The starting design was a 63-residue minibinder set against an alpha/beta hydrolase. Binding was never measured: the structures and outcomes described here were all computed by a prediction model.

Target sequence: MRANSIGSYFTLLSFSGEPLEQCLLVSPLVDMERTIDNLMHWAGVTEERLEREKLIDTDFGQKLSWKYLSYVRSHRIDGWNTPTFILRAKKDELIDEDTVINFSNRFGCKLTVTNGGEHWFHTPEQLSILCQWEVQSLNQHNFN

Starting design: RRILYFEPAPKKKGSPPFFFLDPDVKSKTDRELAEKALEVAREFFALPYESGDYVFYVYEKEI

Modelled complex:
Amino acid sequence: MRANSIGSYFTLLSFSGEPLEQCLLVSPLVDMERTIDNLMHWAGVTEERLEREKLIDTDFGQKLSWKYLSYVRSHRIDGWNTPTFILRAKKDELIDEDTVINFSNRFGCKLTVTNGGEHWFHTPEQLSILCQWEVQSLNQHNFN
Amino acid sequence: RRILYFEPAPKKKGSPPFFFLDPDVKSKTDRELAEKALEVAREFFALPYESGDYVFYVYEKEI
């Protein structure tokens, strides 16, 4: 299975107890609580305000939600045992690199950090990087 | 080799809301895996989700 961004979080939750054959994660949100906390700091929104108001608009096109924060606090990734390959763009400003490094070390994932790309791989050059990484990751698994 | 992809796609006119499994995924095992991940996504987005011009899809591609 290959998952992107927040789809990675849902994949990690769904299959933490049941290993897949292989998993490929692109720009993954492996620490949703950290991601929401960062968004709250960028918006100048305190936890107390978010609890009171429930849903707060931001200047960066995402809403802050008390239900989402509450959900991720009760749904942490506590186990992972699937052979996993991760792609992160060095210039990714949404996902802190240390969260991905820590997750990869904790669960034995193979992390690739590329100088090309962004949080969303979308240009022809960026999609070429993504495709090459995907093929290499699948071939490396097959050699084992 | 076929891979299940779980990624955002541009919202199309007449698209179902938020999350759906591509009907072209035929394997019962693959459909069950995809629905498991989609169930978690639907639980998370129980409130109205605004993600701009895209929705999340699960689909399969042969390599």
């Amino acid at each position: 299975m290959r998952a992107n961004s927040i789809g990675s979080y849902f994949t990690l939750l769904s299959f933490s107890g049941e290993p897949l054959e292989q998993c490929l994660l692109v720009s993954p949100l492996v620490d949703m609580e950290r991601t929401i906390d960062n968004l709250m700091h960028w918006a100048g929104v305190t936890e107390e305000r978010l609890e009171r108001e429930k849903l707060i608009d931001t200047d960066f096109g995402q809403k802050l939600s008390w239900k989402y924060l509450s959900y991720v606090r009760s749904h942490r990734i506590d186990g992972w045992n699937t052979p996993t390959f991760i792609l992160r763009a060095k210039k990714d400003e949404l996902i802190d690199e240390d969260t991905v490094i820590n997750f990869s070390n904790r669960f034995g994932c193979k992390l690739t950090v590329t100088n090309g790309g962004e949080h969303w791989f979308h240009t022809p050059e960026q999609l070429s990087i993504l495709c090459q990484w995907e093929v290499q990751s699948l071939n490396q698994h097959n050699f084992n | 080799r076929r891979i299940l992809y779980f990624e955002p796609a541009p919202k199309k006119k007449g698209s179902p809301p938020f999350f759906f499994l591509d009907p072209d995924v035929k394997s019962k095992t693959d459909r069950e895996l995809a629905e498991k991940a989609l169930e978690v996504a639907r639980e998370f987005f129980a409130l109205p989700y605004e993600s701009g011009d895209y929705v999340f899809y699960v689909y399969e591609k042969e390599i």

The binder's first strand paired with a target strand, with Leu4 and Phe6 making backbone hydrogen bonds to target Arg2, and Phe6 also to target Asn4. Its helix, through Leu33, Ala37, Val40, Ala41, Phe44 and Phe45, covered a largely aromatic surface that included target Phe10, Phe15, Tyr68 and Tyr71. Salt bridges joined Glu7, Lys36 and Glu50 to target Arg2, Glu18 and Lys63, respectively.

Each variant was made from the working design, meaning the best one up to that point. Residues belong to the binder unless marked as the target's.

## Variant 1: position 63

Swapping isoleucine 63 to valine gave a predicted improvement on the starting design. This terminal residue rested against target Leu138 both before and after losing a carbon, so the contacts did not explain the gain. Val63 was carried forward.

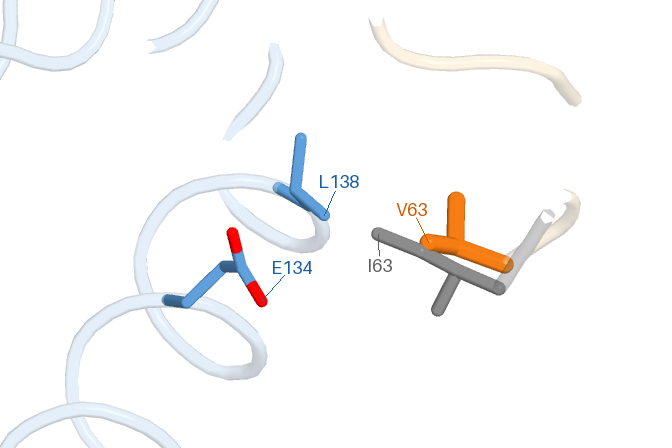
Isoleucine 63 to valine beside target Glu134 and Leu138, with the old side chain in gray, the new one in orange and the target's residues in blue. Here and below, any dashes link polar atoms that lie close in one sampled model; some don't hold up in repeat predictions, and the text doesn't count them.

## Variant 2: position 47

Leucine 47 to glutamate was predicted to be highly unfavorable for binding. This loop leucine had lain against target Lys67, Tyr68 and Tyr71, and the variant could not be placed with confidence. Putting a charge against the aromatic rings probably cost more than the nearby lysine could repay. Leu47 stayed.

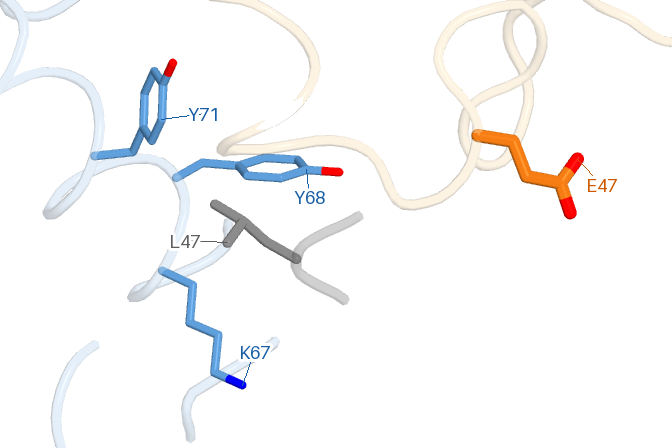
Leucine 47 to glutamate, laid onto the earlier design's pose, with target Lys67, Tyr68 and Tyr71.

## Variant 3: position 37

With alanine 37 changed to isoleucine, the predicted affinity rose. From the helix, alanine had reached only target Phe15, whereas isoleucine also met target Met1 and Phe10. The larger branched side chain appeared to fill hydrophobic space that a methyl group left empty. Ile37 joined the working design.

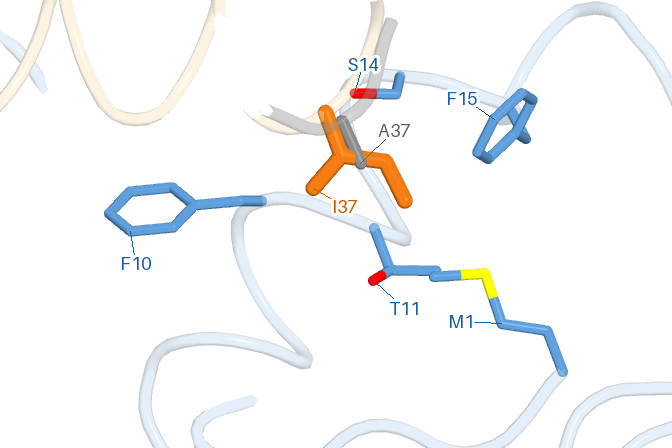
Alanine 37 to isoleucine among target Met1, Phe10, Thr11, Ser14 and Phe15.

## Variant 4: position 48

Proline 48 to alanine came out as a predicted regression. The loop proline had no lasting contact with the target, while alanine touched target Tyr68, so the contacts did not account for the loss. Proline restricts the backbone and may have held the loop in a useful shape. It was retained.

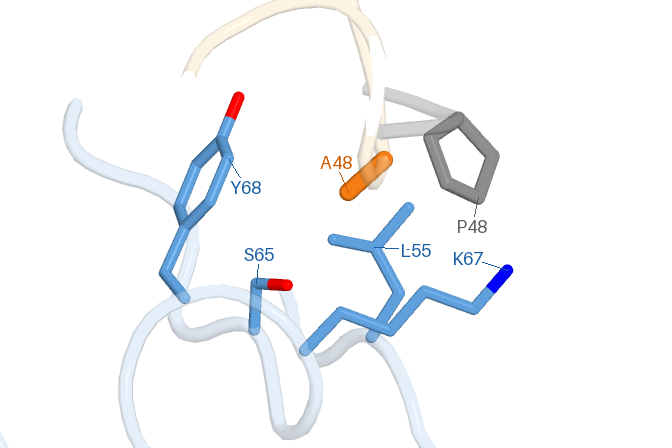
Proline 48 to alanine near target Leu55, Ser65, Lys67 and Tyr68.

## Variant 5: position 43

Glutamate 43 to tyrosine was unfavorable for modelled binding. Either side chain leaned on target Tyr71 from the helix, but with tyrosine the neighboring Phe44 lost its contact with target Ile6. The added ring may have disturbed the seating of the helix. The swap was dropped.

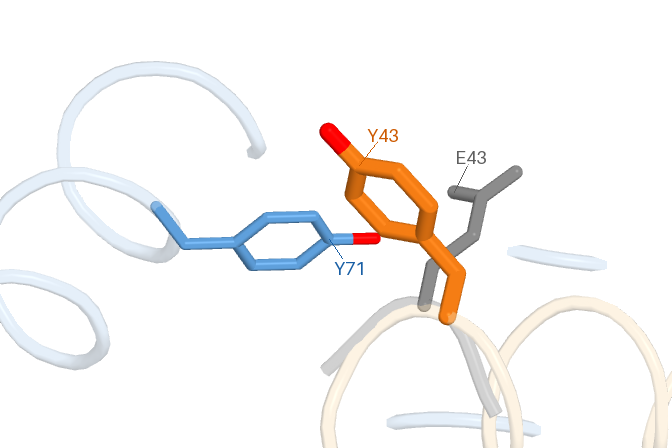
Glutamate 43 to tyrosine next to target Tyr71.

## Variant 6: position 6

On swapping phenylalanine 6 to tyrosine, the predicted affinity fell sharply. Phe6 had bonded to the target strand through its backbone while nestling against target Met1, Gly7 and Phe10. No reliable pose emerged for the variant, suggesting that an added hydroxyl was hard to accommodate in this mostly nonpolar spot. Phe6 stayed.

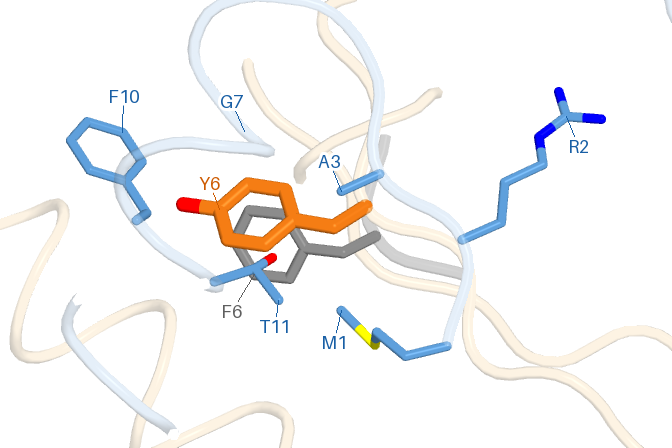
Phenylalanine 6 to tyrosine among target Met1, Arg2, Ala3, Gly7, Phe10 and Thr11.

## Variant 7: positions 8 and 51

Proline 8 to alanine, together with serine 51 to asparagine, was a predicted improvement on the working design. In the first strand, Pro8 had only rested against target Asn4, whereas Ala8 made a backbone hydrogen bond to it. In the loop, Ser51 had grazed target Lys63, and Asn51 held no regular contact.

Elsewhere, Pro10, Ile37 and Tyr54 gained contacts with target Trp120, Thr11 and Ile6, respectively, while Phe6 lost its backbone bond to target Asn4. Alanine has the backbone NH that proline lacks, which may have let the strand settle differently, though neither swap was tested alone. Both were carried forward.

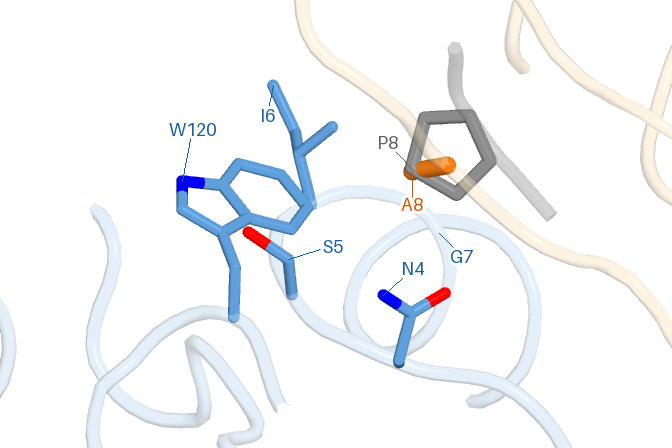
Proline 8 to alanine near target Asn4, Ser5, Ile6, Gly7 and Trp120.

## Variant 8: positions 37 and 43

Isoleucine 37 to arginine plus glutamate 43 to methionine was computed to be very unfavorable for binding. Ile37 had sat among target Met1, Phe10, Thr11 and Phe15, and Glu43 had hydrogen-bonded to target Tyr71. The variant had no dependable placement. Burying a charge, removing the hydrogen bond, or both could have been responsible. Neither swap was kept.

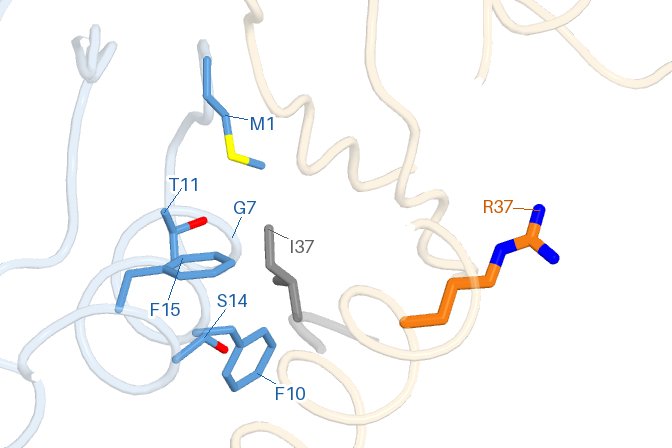
Isoleucine 37 to arginine, laid onto the earlier design's pose, with target Met1, Phe10, Thr11 and Phe15.

## Variant 9: position 56

With phenylalanine 56 changed to asparagine, the expected affinity fell. From the third strand, the ring had covered target Ile6 and Phe10, while asparagine only brushed the latter. Ile37 also lost target Thr11. Phe6 gained contacts with target Ala3, Asn4 and Phe10, but these apparently did not make up for the missing hydrophobic cover. Phe56 was retained.

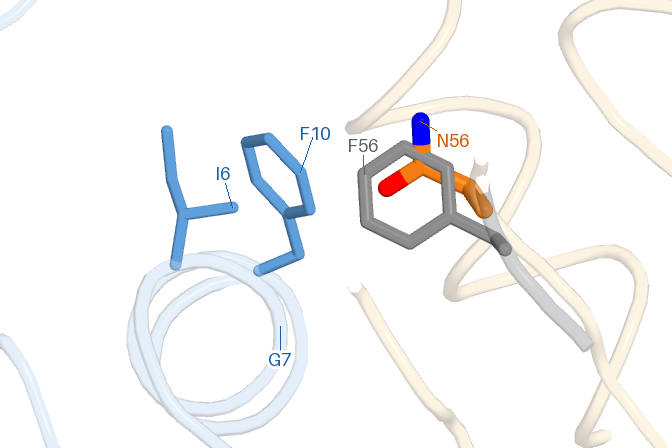
Phenylalanine 56 to asparagine beside target Ile6, Gly7 and Phe10.

## Variant 10: positions 8 and 37

Alanine 8 to proline with isoleucine 37 to alanine produced a large predicted regression. Pro8 lay against target Asn4 and Trp120 without the backbone hydrogen bond, and Ala37 merely skimmed the patch that isoleucine had filled. Pro10 and Tyr54 lost target Trp120 and Ile6, respectively, although Phe6 gained contacts. The result fitted the earlier gains at these positions, without showing each reversal's share. Both were discarded.

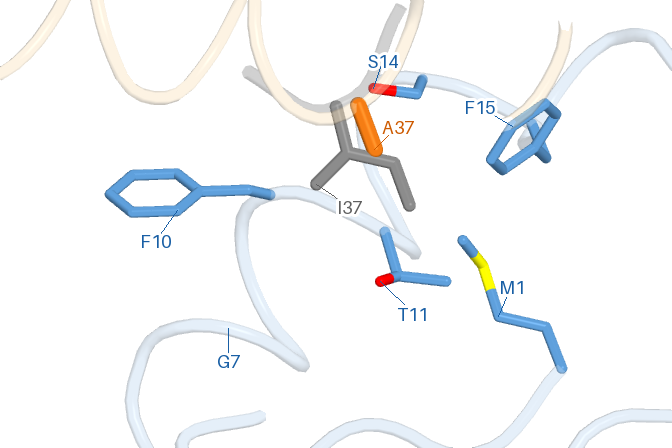
Isoleucine 37 to alanine among target Met1, Phe10, Thr11, Ser14 and Phe15.

## Variant 11: position 8

Alanine 8 to asparagine was predicted to be unfavorable for binding. Asparagine kept the backbone bond to target Asn4 and added a contact with target Trp120, but Ile37 lost target Thr11. An available backbone NH therefore seemed insufficient, and small size may also have mattered here. Ala8 stayed.

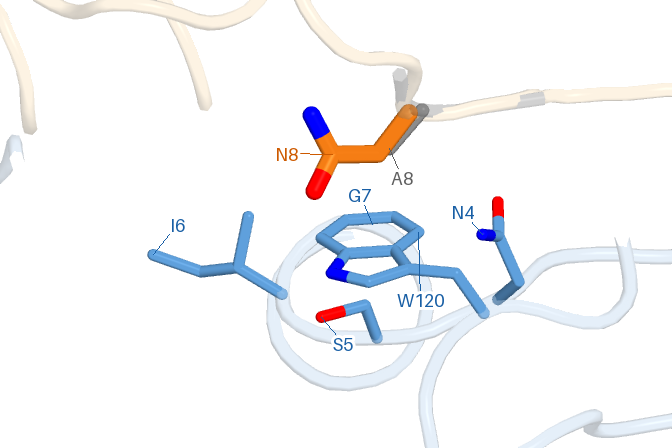
Alanine 8 to asparagine near target Asn4, Ser5, Ile6, Gly7 and Trp120.

## Variant 12: position 6

When phenylalanine 6 to tyrosine was tried on the updated working design, the modelled affinity fell. Tyrosine preserved the backbone bond to target Arg2 and the contact with target Gly7, and also reached target Met1 and Ala3, while Val40 picked up target Ser14. The cost of taking the hydroxyl out of water may have outweighed the wider contact. Phe6 was kept again.

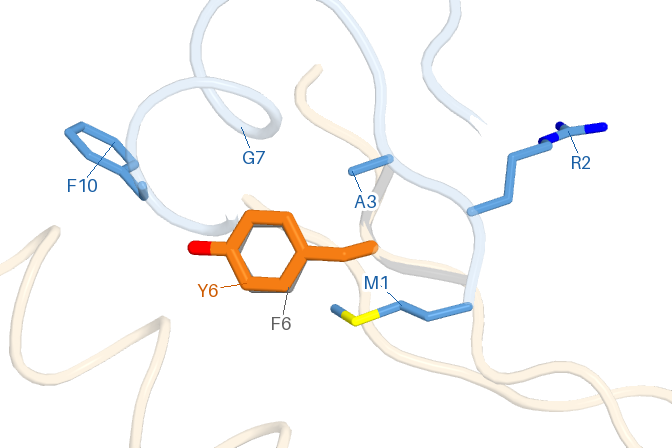
Phenylalanine 6 to tyrosine with target Met1, Arg2, Ala3, Gly7 and Phe10.

## Variant 13: positions 7 and 8

Glutamate 7 to arginine combined with alanine 8 to proline was predicted to be far worse than the working design. Glu7 had lightly touched target Arg2 and Asn4, while Arg7 found no stable partner. Position 8 traded its backbone bond for packing against target Asn4 and Trp120. Phe6 regained its bond to target Asn4, but Ile3, Pro10 and Ile37 lost target Met1, Trp120 and Thr11, respectively.

Proline's missing NH and repulsion between Arg7 and target Arg2 were both plausible causes. Neither swap was adopted.

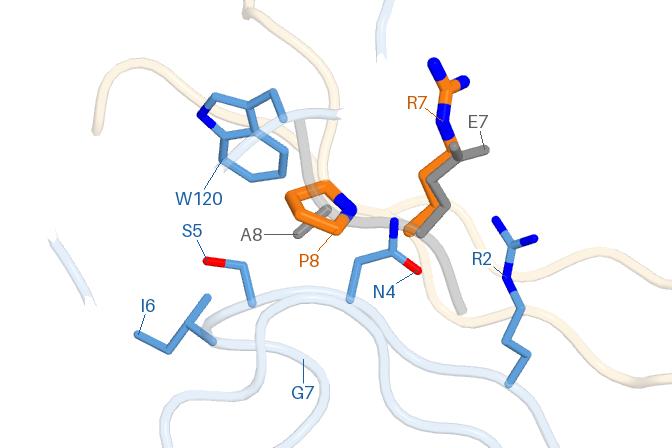
Alanine 8 to proline and glutamate 7 to arginine near target Arg2, Asn4 and Trp120.

## Variant 14: position 7

Glutamate 7 to leucine was about neutral for predicted binding. Both side chains made only glancing contact with target Arg2 and Asn4, which suggested that the salt bridge seen in the starting design mattered little at this stage. Glu7 remained.

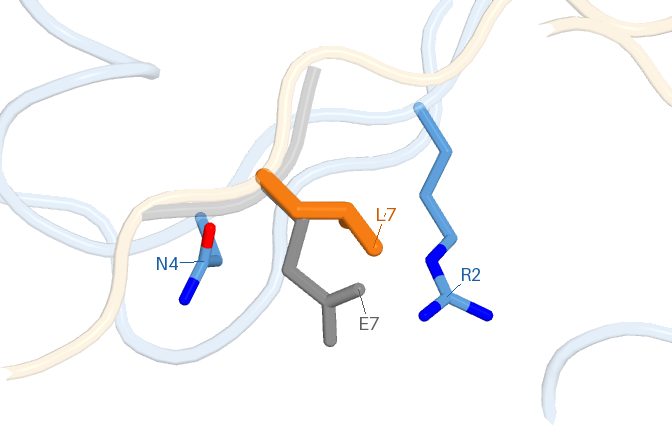
Glutamate 7 to leucine beside target Arg2 and Asn4.

## Variant 15: positions 36 and 54

With lysine 36 changed to histidine and tyrosine 54 to isoleucine, the predicted affinity stayed roughly where it was. On the helix, His36 still met target Ser14 and Phe15 but lacked the salt bridge to target Glu18. On the third strand, Ile54 kept target Trp120 and lost target Ile6. Ile37 also lost target Thr11, so that loss did not always mean a poorer design. These contacts were perhaps dispensable, or the swaps offset each other. Neither was carried forward.

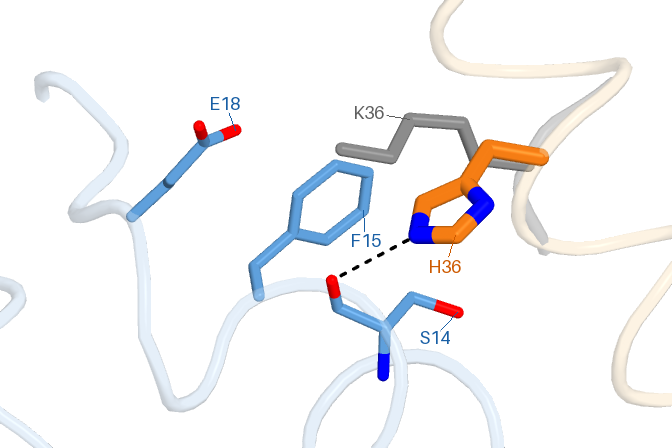
Lysine 36 to histidine beside target Ser14, Phe15 and Glu18.

## Variant 16: position 43

Glutamate 43 to tyrosine, repeated on the current working design, was a predicted step backward. Tyrosine still lay against target Tyr71 but did not reproduce glutamate's hydrogen bond to it. Phe44 gained target Val72, and Ile37 lost target Thr11. Both attempts suggested that a flexible carboxylate suited this site better than a bulky ring. Glu43 stayed.

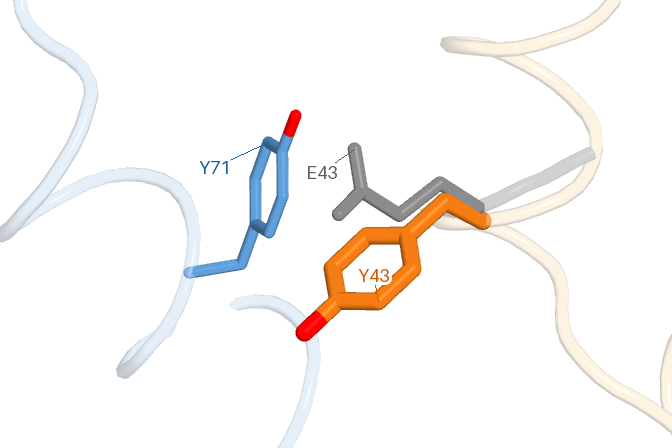
Glutamate 43 to tyrosine alongside target Tyr71.

## Variant 17: position 2

Arginine 2 to lysine was computed to be favorable for binding. Neither side chain at this first-strand position engaged the target consistently. A salt bridge appeared elsewhere, between Asp53 and target Lys63, but the contacts did not show how the swap might have brought it about. Lys2 entered the working design.

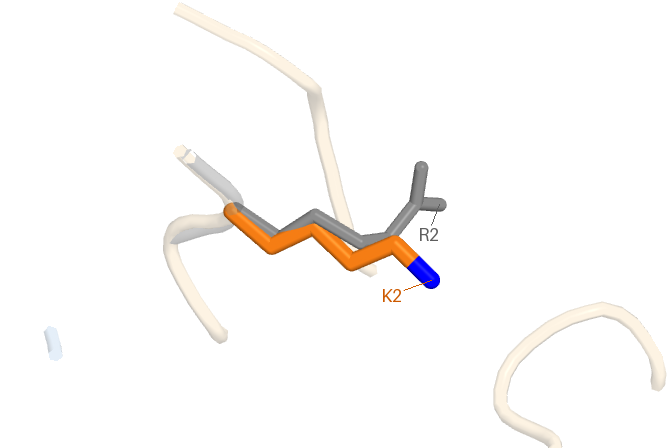
Arginine 2 to lysine, with no target residue near enough to be drawn.

## Variant 18: position 63

After swapping valine 63 to isoleucine, the expected affinity was essentially unchanged. Both residues sat against target Leu138. Since this reversed the first variant at no clear cost, any preference for valine seemed weak or dependent on the rest of the sequence. Val63 remained.

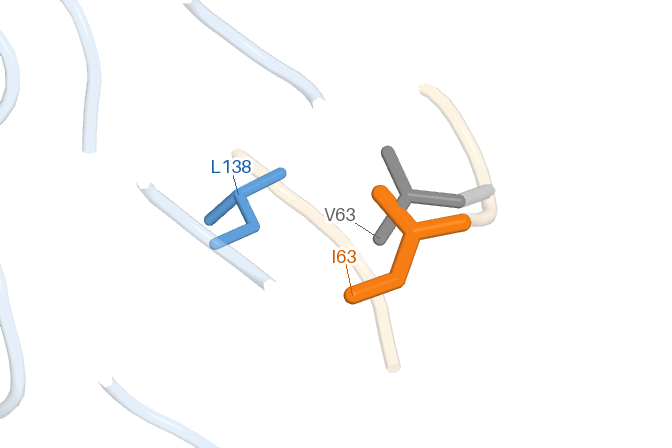
Valine 63 to isoleucine next to target Leu138.

## Variant 19: positions 13, 19 and 40

Lysine 13 to proline, phenylalanine 19 to tyrosine and valine 40 to alanine together gave a predicted improvement. Position 13, in a loop, and position 19, in the second strand, had no persistent target contact before or after. On the helix, Ala40 kept target Phe10 but gave up target Leu13 and Ser14, while Phe44 gained target Val72.

The smaller residue may have let the helix settle, or the other swaps may have steadied the binder's fold; their effects could not be separated. All three were kept.

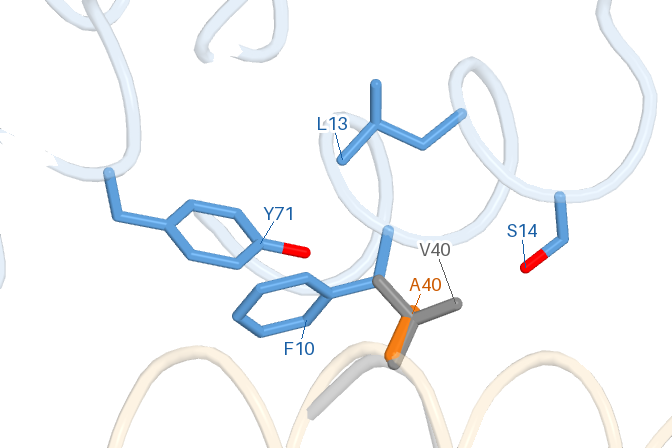
Valine 40 to alanine among target Phe10, Leu13, Ser14 and Tyr71.

## The final design

Variant 19 was the best design overall, predicted to be far better than the start and with a confidently modelled interface. It differed from the start by Lys2, Ala8, Pro13, Tyr19, Ile37, Ala40, Asn51 and Val63.

Final sequence: RKILYFEAAPKKPGSPPFYFLDPDVKSKTDRELAEKILEAAREFFALPYENGDYVFYVYEKEV

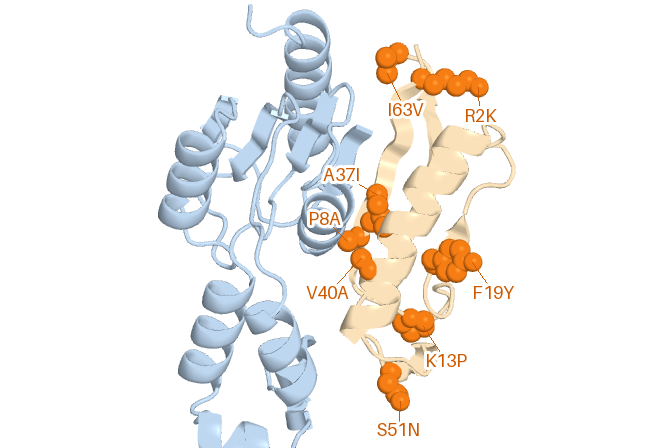
The whole final complex, with the target in pale blue, the binder in pale orange and the side chains that differ from the start as orange spheres.

## What this target wants from a binder

The predictions favored a strand whose backbone bonded to target Arg2 and Asn4 through positions 4, 6 and 8, with phenylalanine at 6 and a small residue with a free NH, alanine, at 8. Alongside it, Ile3 and either valine or isoleucine at 63 met target Leu138, and Tyr5 bonded to target Glu134.

They also favored hydrophobic cover over target Ile6, Phe10, Phe15 and Tyr68. The clearest evidence was for a branched aliphatic residue at 37 and phenylalanine at 56. Phe44 and Phe45 lay on the same surface but were never varied, and alanine sufficed at 40. Nearby, the preferred residues were glutamate at 43, facing target Tyr71, and leucine and proline at loop positions 47 and 48.

The predictions argued against tyrosine at 6 or 43, asparagine at 8 or 56, glutamate at 47 and alanine at 48. Proline at 8 and arginine at 37 also looked worth avoiding, although that evidence came only from combined swaps.